The starting design was a 63-residue helical minibinder modelled against YafP, a putative N-acetyltransferase from Vibrio.

Target sequence: MHDEIIITSNQNKFLPTLRQIYLASRTTTFKWLDSKQFCLADFDIDVEGEQIWVALCKGNPVGFISIWEPENFIHHLYISPEYTRKGIGARLLEFVKPRYTRLSLKCMQPNKSALNFYQSHGFISQSQHMDEFGGYHYLTYEE

Starting binder: MRFSAKDPHDARILRGKVRWMYARALRLGTSREDLERRIRELVALNPDFDIEEIREEVEEEQR

Here is the predicted structure of the unmutated complex.
Amino acid sequence: MHDEIIITSNQNKFLPTLRQIYLASRTTTFKWLDSKQFCLADFDIDVEGEQIWVALCKGNPVGFISIWEPENFIHHLYISPEYTRKGIGARLLEFVKPRYTRLSLKCMQPNKSALNFYQSHGFISQSQHMDEFGGYHYLTYEE
Amino acid sequence: MRFSAKDPHDARILRGKVRWMYARALRLGTSREDLERRIRELVALNPDFDIEEIREEVEEEQR
């Protein structure tokens, strides 16, 4: 019997853990930003109105992907630091690909590992832009 | 990362989120105070974002 990752829609009981994952992952990922500005409440506002798919290991959330569905825009894909390098990000991404006809996302230019991850999963950089947080790639995936 | 209202892509999404929040509040009967607090948090770093225009649009659509 393999340890199984189950992917399901969000539930209120998952929220405390999702907030922790979001805080920890942003702190690790965006080291060029002052992480003292990040707090647990950021999650609730940042994902407002988004569809959230949750990866569970033995019933506990270990990662999530959030999508603004009117645009099929992937806003967040984060894995608990204790569960990285176990293919959970790929599982979440491959779970959502057939559910949406087209997906898009922003990937900040300094985040090379995320850029490589998305491109190895069939995303293509369509354009590059600059906003007040820095340069980013606009990536798309189309079946 | 948080959205920037100065980015046309992000501005479109932010307007959509505000519309979604108003529509949801009307369906569920959420207090106006709670709704406005959450919208202020969403757009706190976007001083040029005109939520009054969006509110009027949504309320007209819901008549």

The binder's N-terminal loop lay between a hydrophobic patch on the target (Phe30, Leu33, Met108, Phe133) and strand residues including His75 and Tyr136. Its first helix crossed the target's Phe73 and Trp68, while its second reached Ile45 and Glu48. All structures and outcomes here are model predictions, and experiments might tell a different story.

Round 1 tried Asp7Ser. This loop aspartate formed a salt bridge with the target's Lys106, hydrogen-bonded to Tyr136 and sat near the like-charged Asp131. With the substitution, the predicted complex held about as before, and the starting design remained the incumbent. Serine kept the Tyr136 bond while shedding both charge interactions, so a lost attraction may have been offset by a lost repulsion.

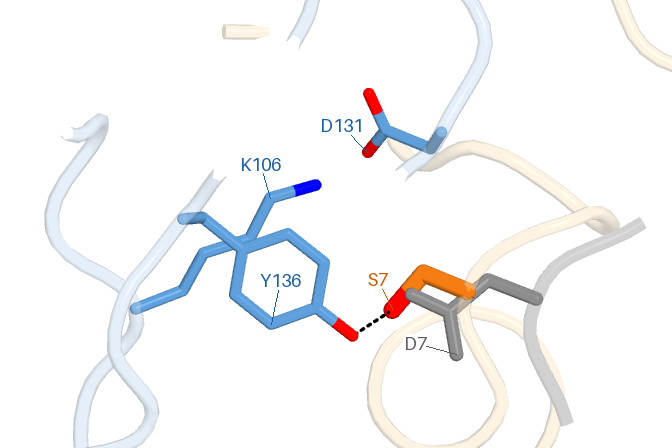
Asp7Ser beside the target's Lys106, Asp131 and Tyr136, with the old side chain gray, the new one orange and target residues blue. Dashes in these pictures mark polar contacts in a single prediction; the text counts only contacts that most of the models share.

Round 2 combined Met1Lys and Arg12Glu. The methionine filled the target's hydrophobic patch, and the arginine paired with its Glu71. My read on the prediction: probably a loss in affinity. Lys1 no longer reached Phe30 or Leu33, and Glu12 put a negative charge beside Glu71. Either could have been responsible, and neither was kept.

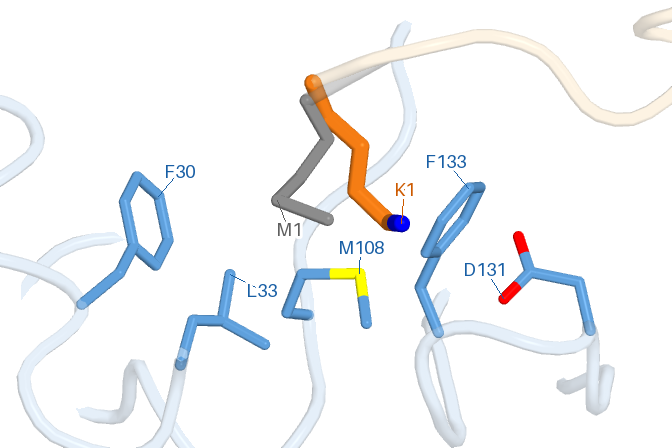
Met1Lys with the target's Phe30, Leu33, Met108 and Phe133.

Round 3 brought Phe3Leu and Trp20Gln. The phenylalanine rested on the target's Phe73 and His75, the tryptophan on Glu48, Gly49 and Trp68. The expected effect on affinity was beneficial, and this became the incumbent. Leu3 retained only His75 and Gln20 only Trp68, while the binder's Asp7 lost its salt bridge. Smaller side chains may have let the binder settle more comfortably, though the contacts don't explain the gain or show which substitution supplied it.

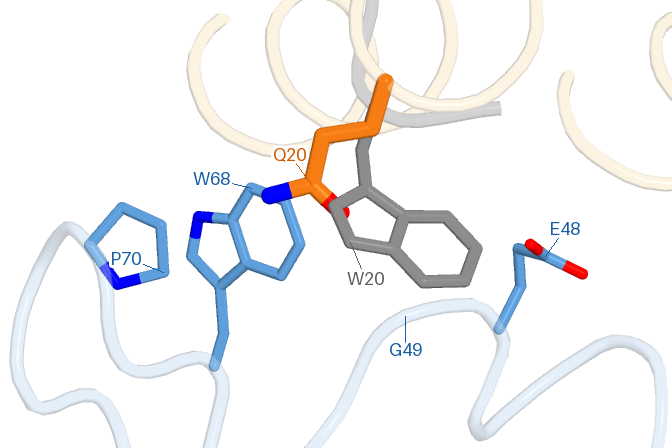
Trp20Gln with the target's Glu48, Gly49, Trp68 and Pro70.

Round 4 paired Met1Val with Gln20Arg, replacing residues that touched the target's hydrophobic patch and Trp68, respectively. Owing to the pair, the modelled complex weakened, and the incumbent stood. Val1 touched Phe30, Met108 and Phe133 but missed Leu33, while Arg20 stayed on Trp68 without finding a salt bridge. A short, branched residue may fill the patch less well, though the arginine could also have been the cost.

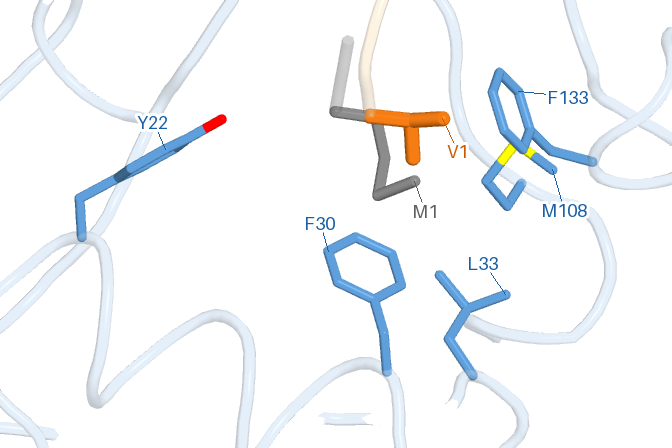
Met1Val among the target's Tyr22, Phe30, Leu33, Met108 and Phe133.

Round 5 tested Asp10Ala and Leu42Ile. The aspartate made a salt bridge to the target's Lys106, and the leucine only grazed Ile45 and Glu48. I read this prediction as a probable drop in affinity, and the pair was set aside. Ala10 hardly reached Lys106, while Ile42 settled against Glu48. The missing charge pair was a plausible cause, even though the binder's Asp7 regained its own bridge to that lysine.

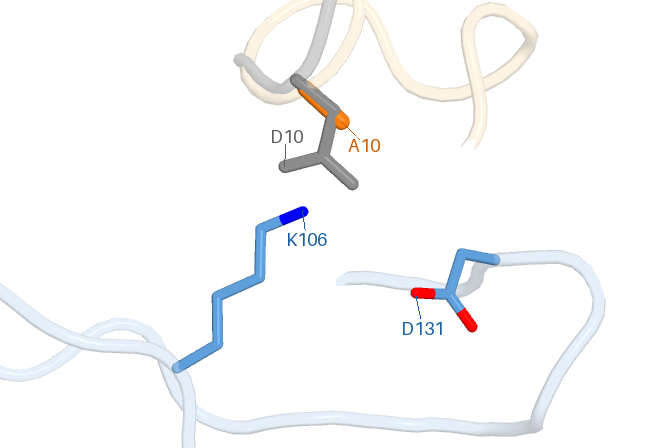
Asp10Ala near the target's Lys106 and Asp131.

Round 6 made one substitution, Leu35Val, at a second-helix position with no lasting target contact. The predicted effect on affinity was favorable, and Val35 joined Leu3 and Gln20 in the incumbent. Valine made no steady contact either, but the binder's Asp7 recovered its salt bridge with the target's Lys106. A subtle change in the binder's own packing might have been responsible; no direct contact accounts for it.

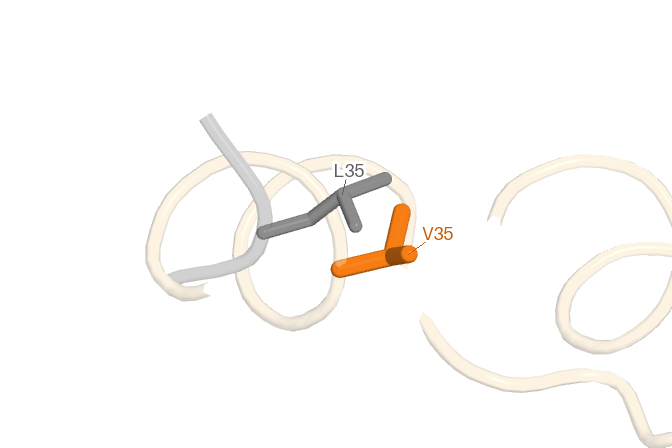
Leu35Val, with no target residue near enough to draw.

Round 7 introduced Lys6Ala and Asp10Gln. The lysine brushed the target's Glu132, and the aspartate paired with Lys106. With these substitutions the computed complex grew weaker, so both were discarded. Ala6 just grazed Asp131, and Gln10 made only glancing contact with Lys106, Asp131 and Tyr136. Both neutral replacements for Asp10 had now accompanied losses, suggesting that its charge mattered, although neither was tried alone.

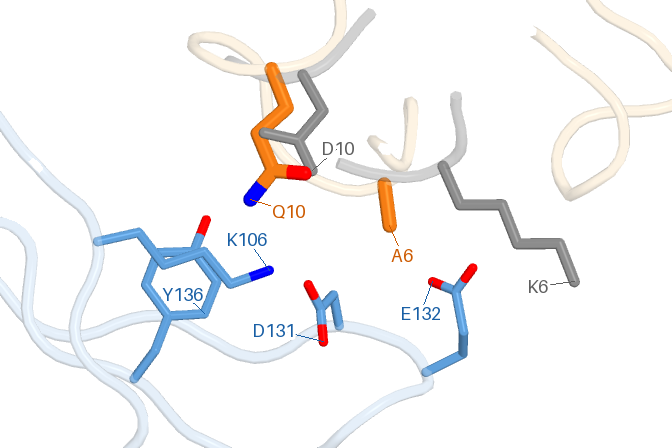
Asp10Gln and Lys6Ala with the target's Lys106, Asp131, Glu132 and Tyr136.

Round 8 tried Ile51His in the binder's third helix, where isoleucine had no regular contact with the target. My reading of the model: probably no real difference in affinity. Histidine also stayed clear of the interface, which likely explains the indifference. The incumbent was unchanged.

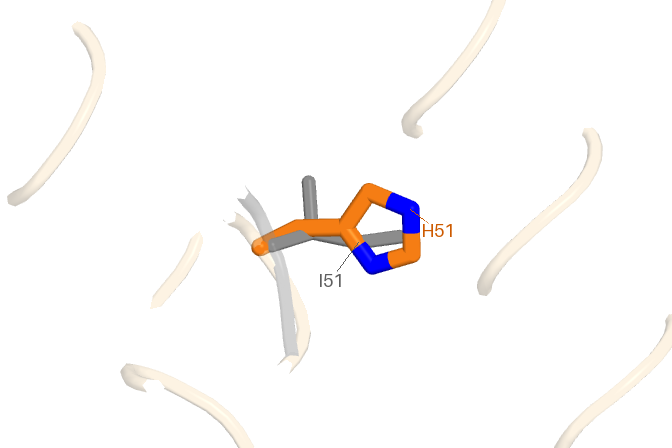
Ile51His, with no target residue within drawing range.

Round 9 turned to Ser4Asn. The loop serine lay against the target's Glu132 and hydrogen-bonded to it. No effect on affinity was expected, and Ser4 stayed. Asparagine gave up the bond and leaned on Phe133 instead, so either the bond was worth little or the new packing made up for it.

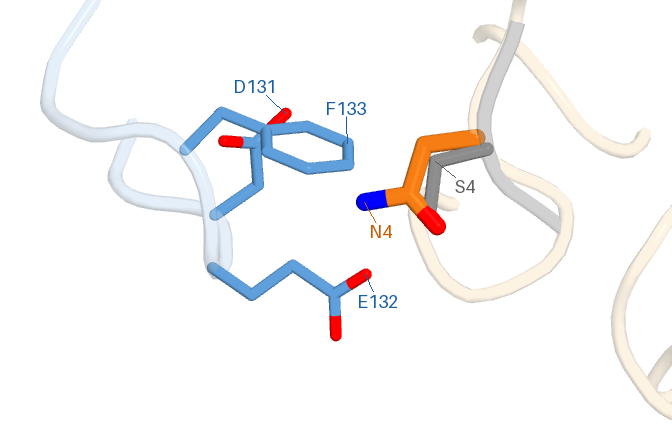
Ser4Asn beside the target's Asp131, Glu132 and Phe133.

Round 10 combined Asp7Phe and Lys17His. Asp7 engaged the target's Lys106 and Tyr136, while Lys17 lay on Trp68, paired with Glu50 and hydrogen-bonded to the backbone of Glu48. Owing to these changes, the predicted complex weakened sharply, and they were dropped. The model could not place the binder reliably, so there were no new contacts to interpret. Phenylalanine cannot reproduce aspartate's polar bonds, and histidine is shorter than lysine and usually neutral, so either might have removed an anchor.

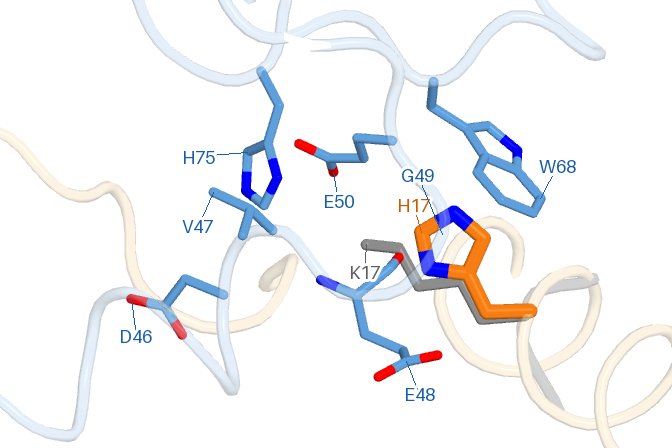
Lys17His in an overlay of the two designs, with the target's Glu48, Glu50 and Trp68.

Round 11 tested Lys6Val with Asp7Glu, changing the residue that skimmed the target's Glu132 and the one bonded to Lys106 and Tyr136. Here I read a probable large loss of predicted affinity, and the incumbent stood. The binder took a different pose, with Val6 bonding backbone to backbone with Lys106, and Glu7 meeting Arg26 and Leu33. Those new contacts apparently could not replace the original arrangement.

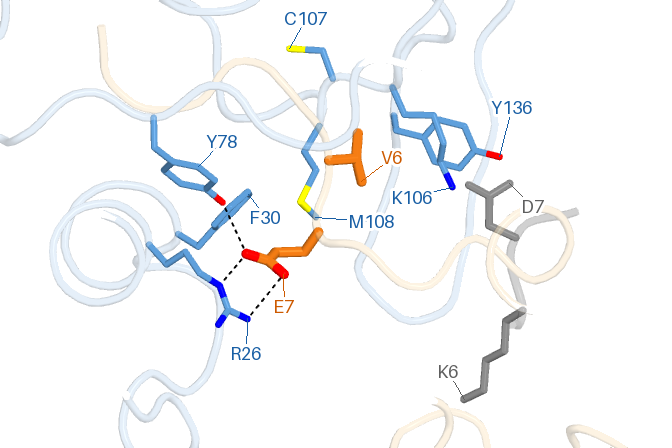
Asp7Glu and Lys6Val with the designs overlaid, showing the target's Arg26, Phe30, Lys106 and Tyr136.

Round 12 paired Asp7Leu, again beside the target's Lys106 and Tyr136, with Met21Leu, where methionine rested on Glu48. The expected effect on affinity was strongly detrimental, and neither was kept. In a shifted pose, Leu21 still met Glu48, but Leu7 only brushed Asp46. The binder's Met1 lost Phe30, Leu33 and its backbone hydrogen bond to His75. A nonpolar residue at position 7 may have unseated the whole loop.

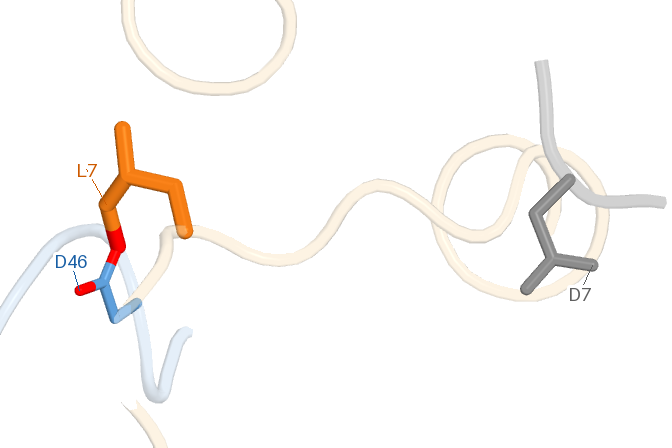
Asp7Leu with the designs overlaid, showing the target's Asp46.

Round 13 tried Arg2Trp. The arginine formed salt bridges with the target's Asp42 and Asp46 and lay against Ile45. After the substitution, the modelled complex was about as strong as before, so Arg2 stayed. Tryptophan turned to Leu33, Phe38 and Phe133, while the binder's Met1 moved from the Phe30 side of the patch to Lys106 and Met108. Aromatic packing seemed able to compensate for the lost charge pairs.

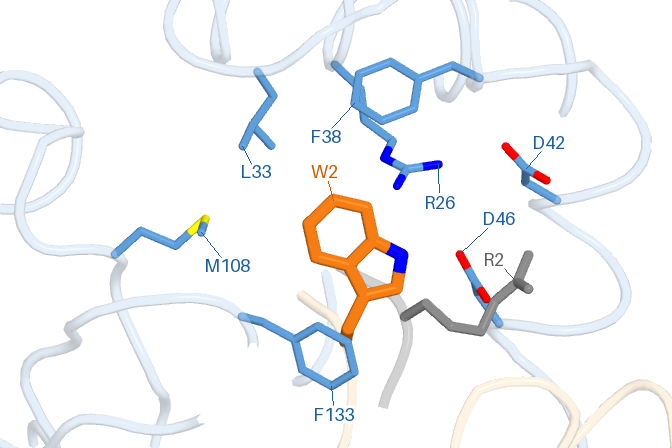
Arg2Trp with the target's Leu33, Phe38, Asp42, Asp46 and Phe133.

Round 14 brought His9Lys and Gln20Met. The histidine touched the target's Phe73 and Tyr138, and the glutamine touched Trp68. My take on the prediction: affinity probably fell, leaving the incumbent in place. Lys9 kept only Tyr138, while Met20 spread over Glu48, Gly49 and Trp68, much as the original tryptophan had. Losing a ring against Phe73 may have hurt, and broader contact at position 20 again brought no evident reward.

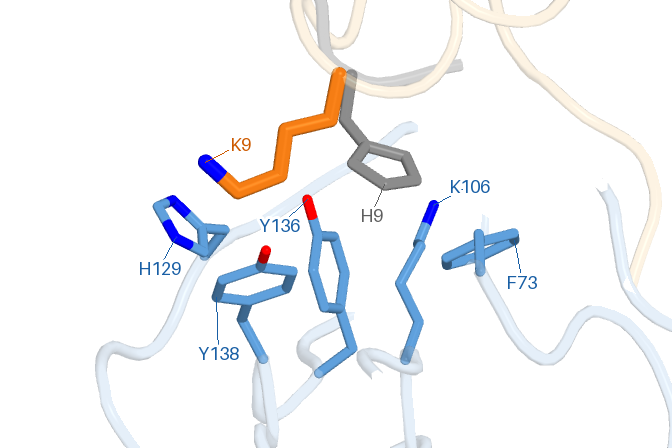
His9Lys with the target's Phe73, Lys106, Tyr136 and Tyr138.

Round 15 tested Asp7Glu alone, lengthening the side chain that bonded to the target's Lys106 and Tyr136. The computed effect on affinity was severely detrimental, and it was rejected. The pose shifted, Glu7 found no steady partner, and the binder's Met1 lost Phe30, Leu33 and His75. Since the charge was unchanged and serine had been tolerated, this site probably needed a short polar side chain more than a negative one.

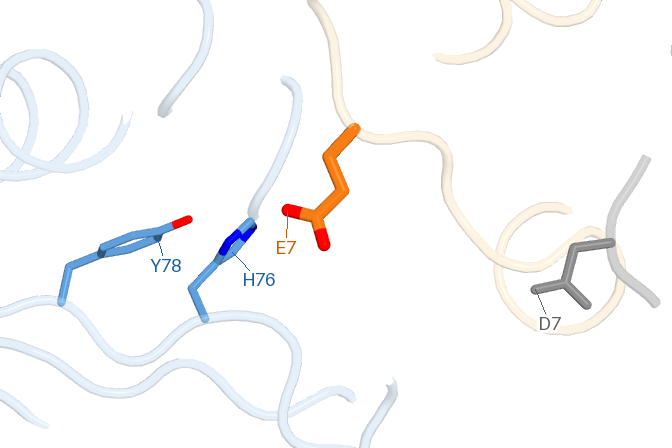
Asp7Glu with the designs overlaid, showing the target's His76 and Tyr78.

Round 16 combined Arg2Val and Ile13Met. Arg2 paired with the target's Asp42 and Asp46, and Ile13 sat on Trp68 and Phe73. Owing to the pair, the predicted complex became much weaker, and both were dropped. The binder shifted, bringing Val2 to Thr29, Phe30 and Tyr78 and pulling Met1 from its usual contacts. Met13 kept both aromatic partners and added His75. Valine, offering neither arginine's charge nor tryptophan's broad surface, was the likelier culprit, though it was not isolated.

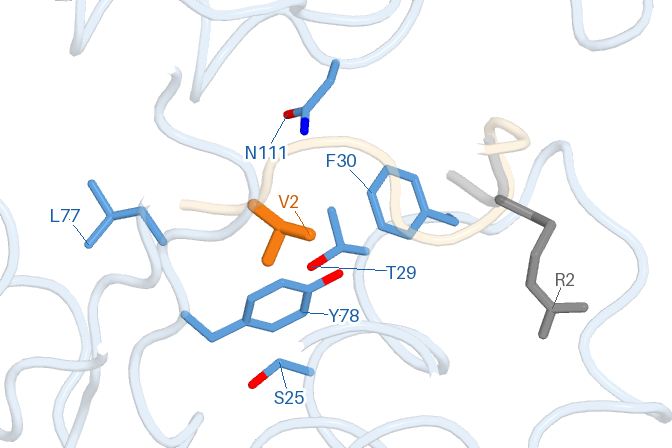
Arg2Val with the designs overlaid, showing the target's Thr29, Phe30, Tyr78 and Asn111.

Round 17 paired Arg2Gln with Met21Phe, replacing the partners of the target's Asp42 and Asp46 and of its Glu48. I read the prediction as a probable steep fall in affinity, so the incumbent held. The pose moved, and Gln2 had no lasting contact, although Phe21 stayed on Glu48. Glutamine may have lost the salt bridges without offering anything in exchange, but the bulkier residue at position 21 could have contributed.

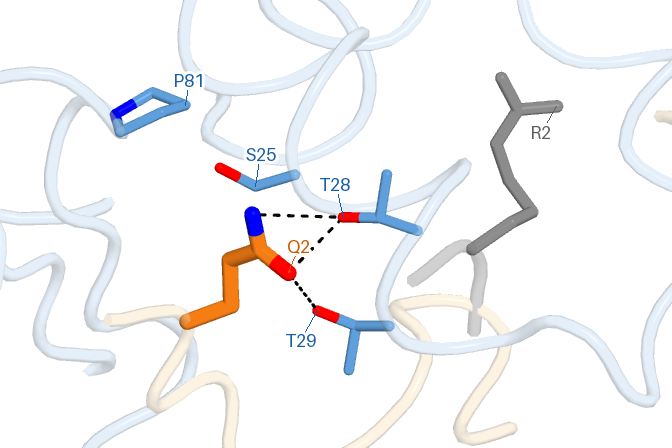
Arg2Gln with the designs overlaid, showing the target's Ser25, Thr28, Thr29 and Pro81.

Round 18 made the single substitution Ile13Lys, where isoleucine nestled against the target's Trp68 and Phe73. The expected effect on affinity was very harmful, and Ile13 stayed. No dependable pose emerged. Covering those rings with a charged side chain probably sacrificed hydrophobic packing and made it costly to exclude water.

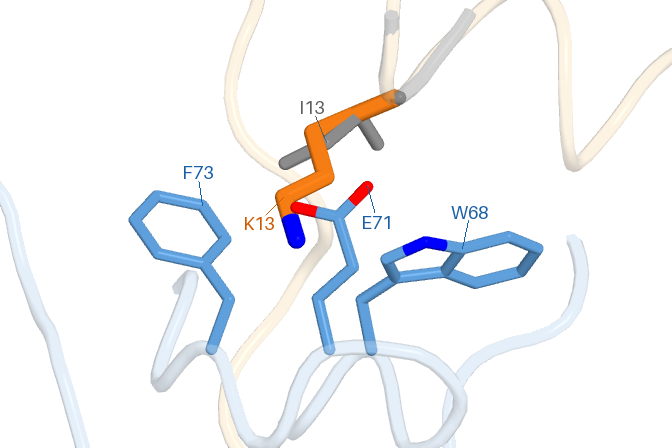
Ile13Lys in an overlay of the two designs, with the target's Trp68, Glu71 and Phe73.

Round 19 tried Arg2Lys and Leu42Phe. The arginine bridged to the target's Asp42 and Asp46, while the leucine lightly touched Ile45 and Glu48. With both changes the modelled complex weakened, and they were not adopted. Lys2 preserved the salt bridges, and Phe42 pressed on Ile45 and Glu48, but the binder's Arg38 lost its hydrogen bond to the backbone of Asp44. Phenylalanine may have nudged the second helix, or lysine may have been an imperfect stand-in for arginine.

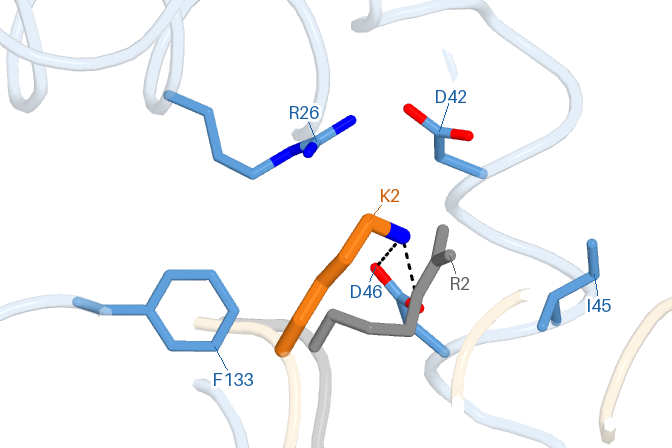
Arg2Lys with the target's Arg26, Asp42, Ile45, Asp46 and Phe133.

The best design overall came from round 6. It carried Phe3Leu, Trp20Gln and Leu35Val, had a confidently modelled interface, and was predicted to bind better than the start.

Final binder: MRLSAKDPHDARILRGKVRQMYARALRLGTSREDVERRIRELVALNPDFDIEEIREEVEEEQR

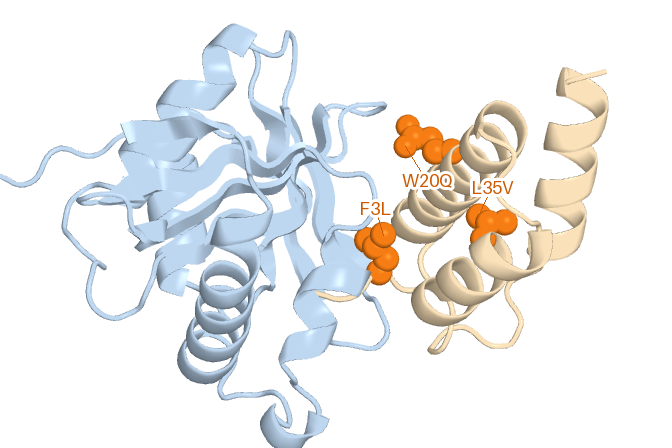
The final complex, with the target pale blue, the binder pale orange and the side chains that differ from the start as orange spheres.

For this target, the predictions favor a binder with a short polar residue, aspartate or serine, at position 7 to bond with the target's Tyr136, and a hydrophobic residue such as isoleucine at position 13 to cover Trp68 and Phe73. Single substitutions support both preferences. Position 2 suits either arginine facing Asp42 and Asp46 or tryptophan reaching the neighboring hydrophobic patch.

With less certainty, because the evidence came from paired changes, they favor methionine at position 1 against Phe30, Leu33 and Phe133, aspartate at 10 beside Lys106, and basic residues at 12 and 17 opposite Glu71 and Glu50. Leu3 and Gln20 together were preferred to the original aromatics, and Val35 helped from outside the interface. The things to avoid are a longer or nonpolar residue at position 7, lysine at 13, removing the charge at 2 without replacement packing, and assuming that more contact will mean better predicted binding.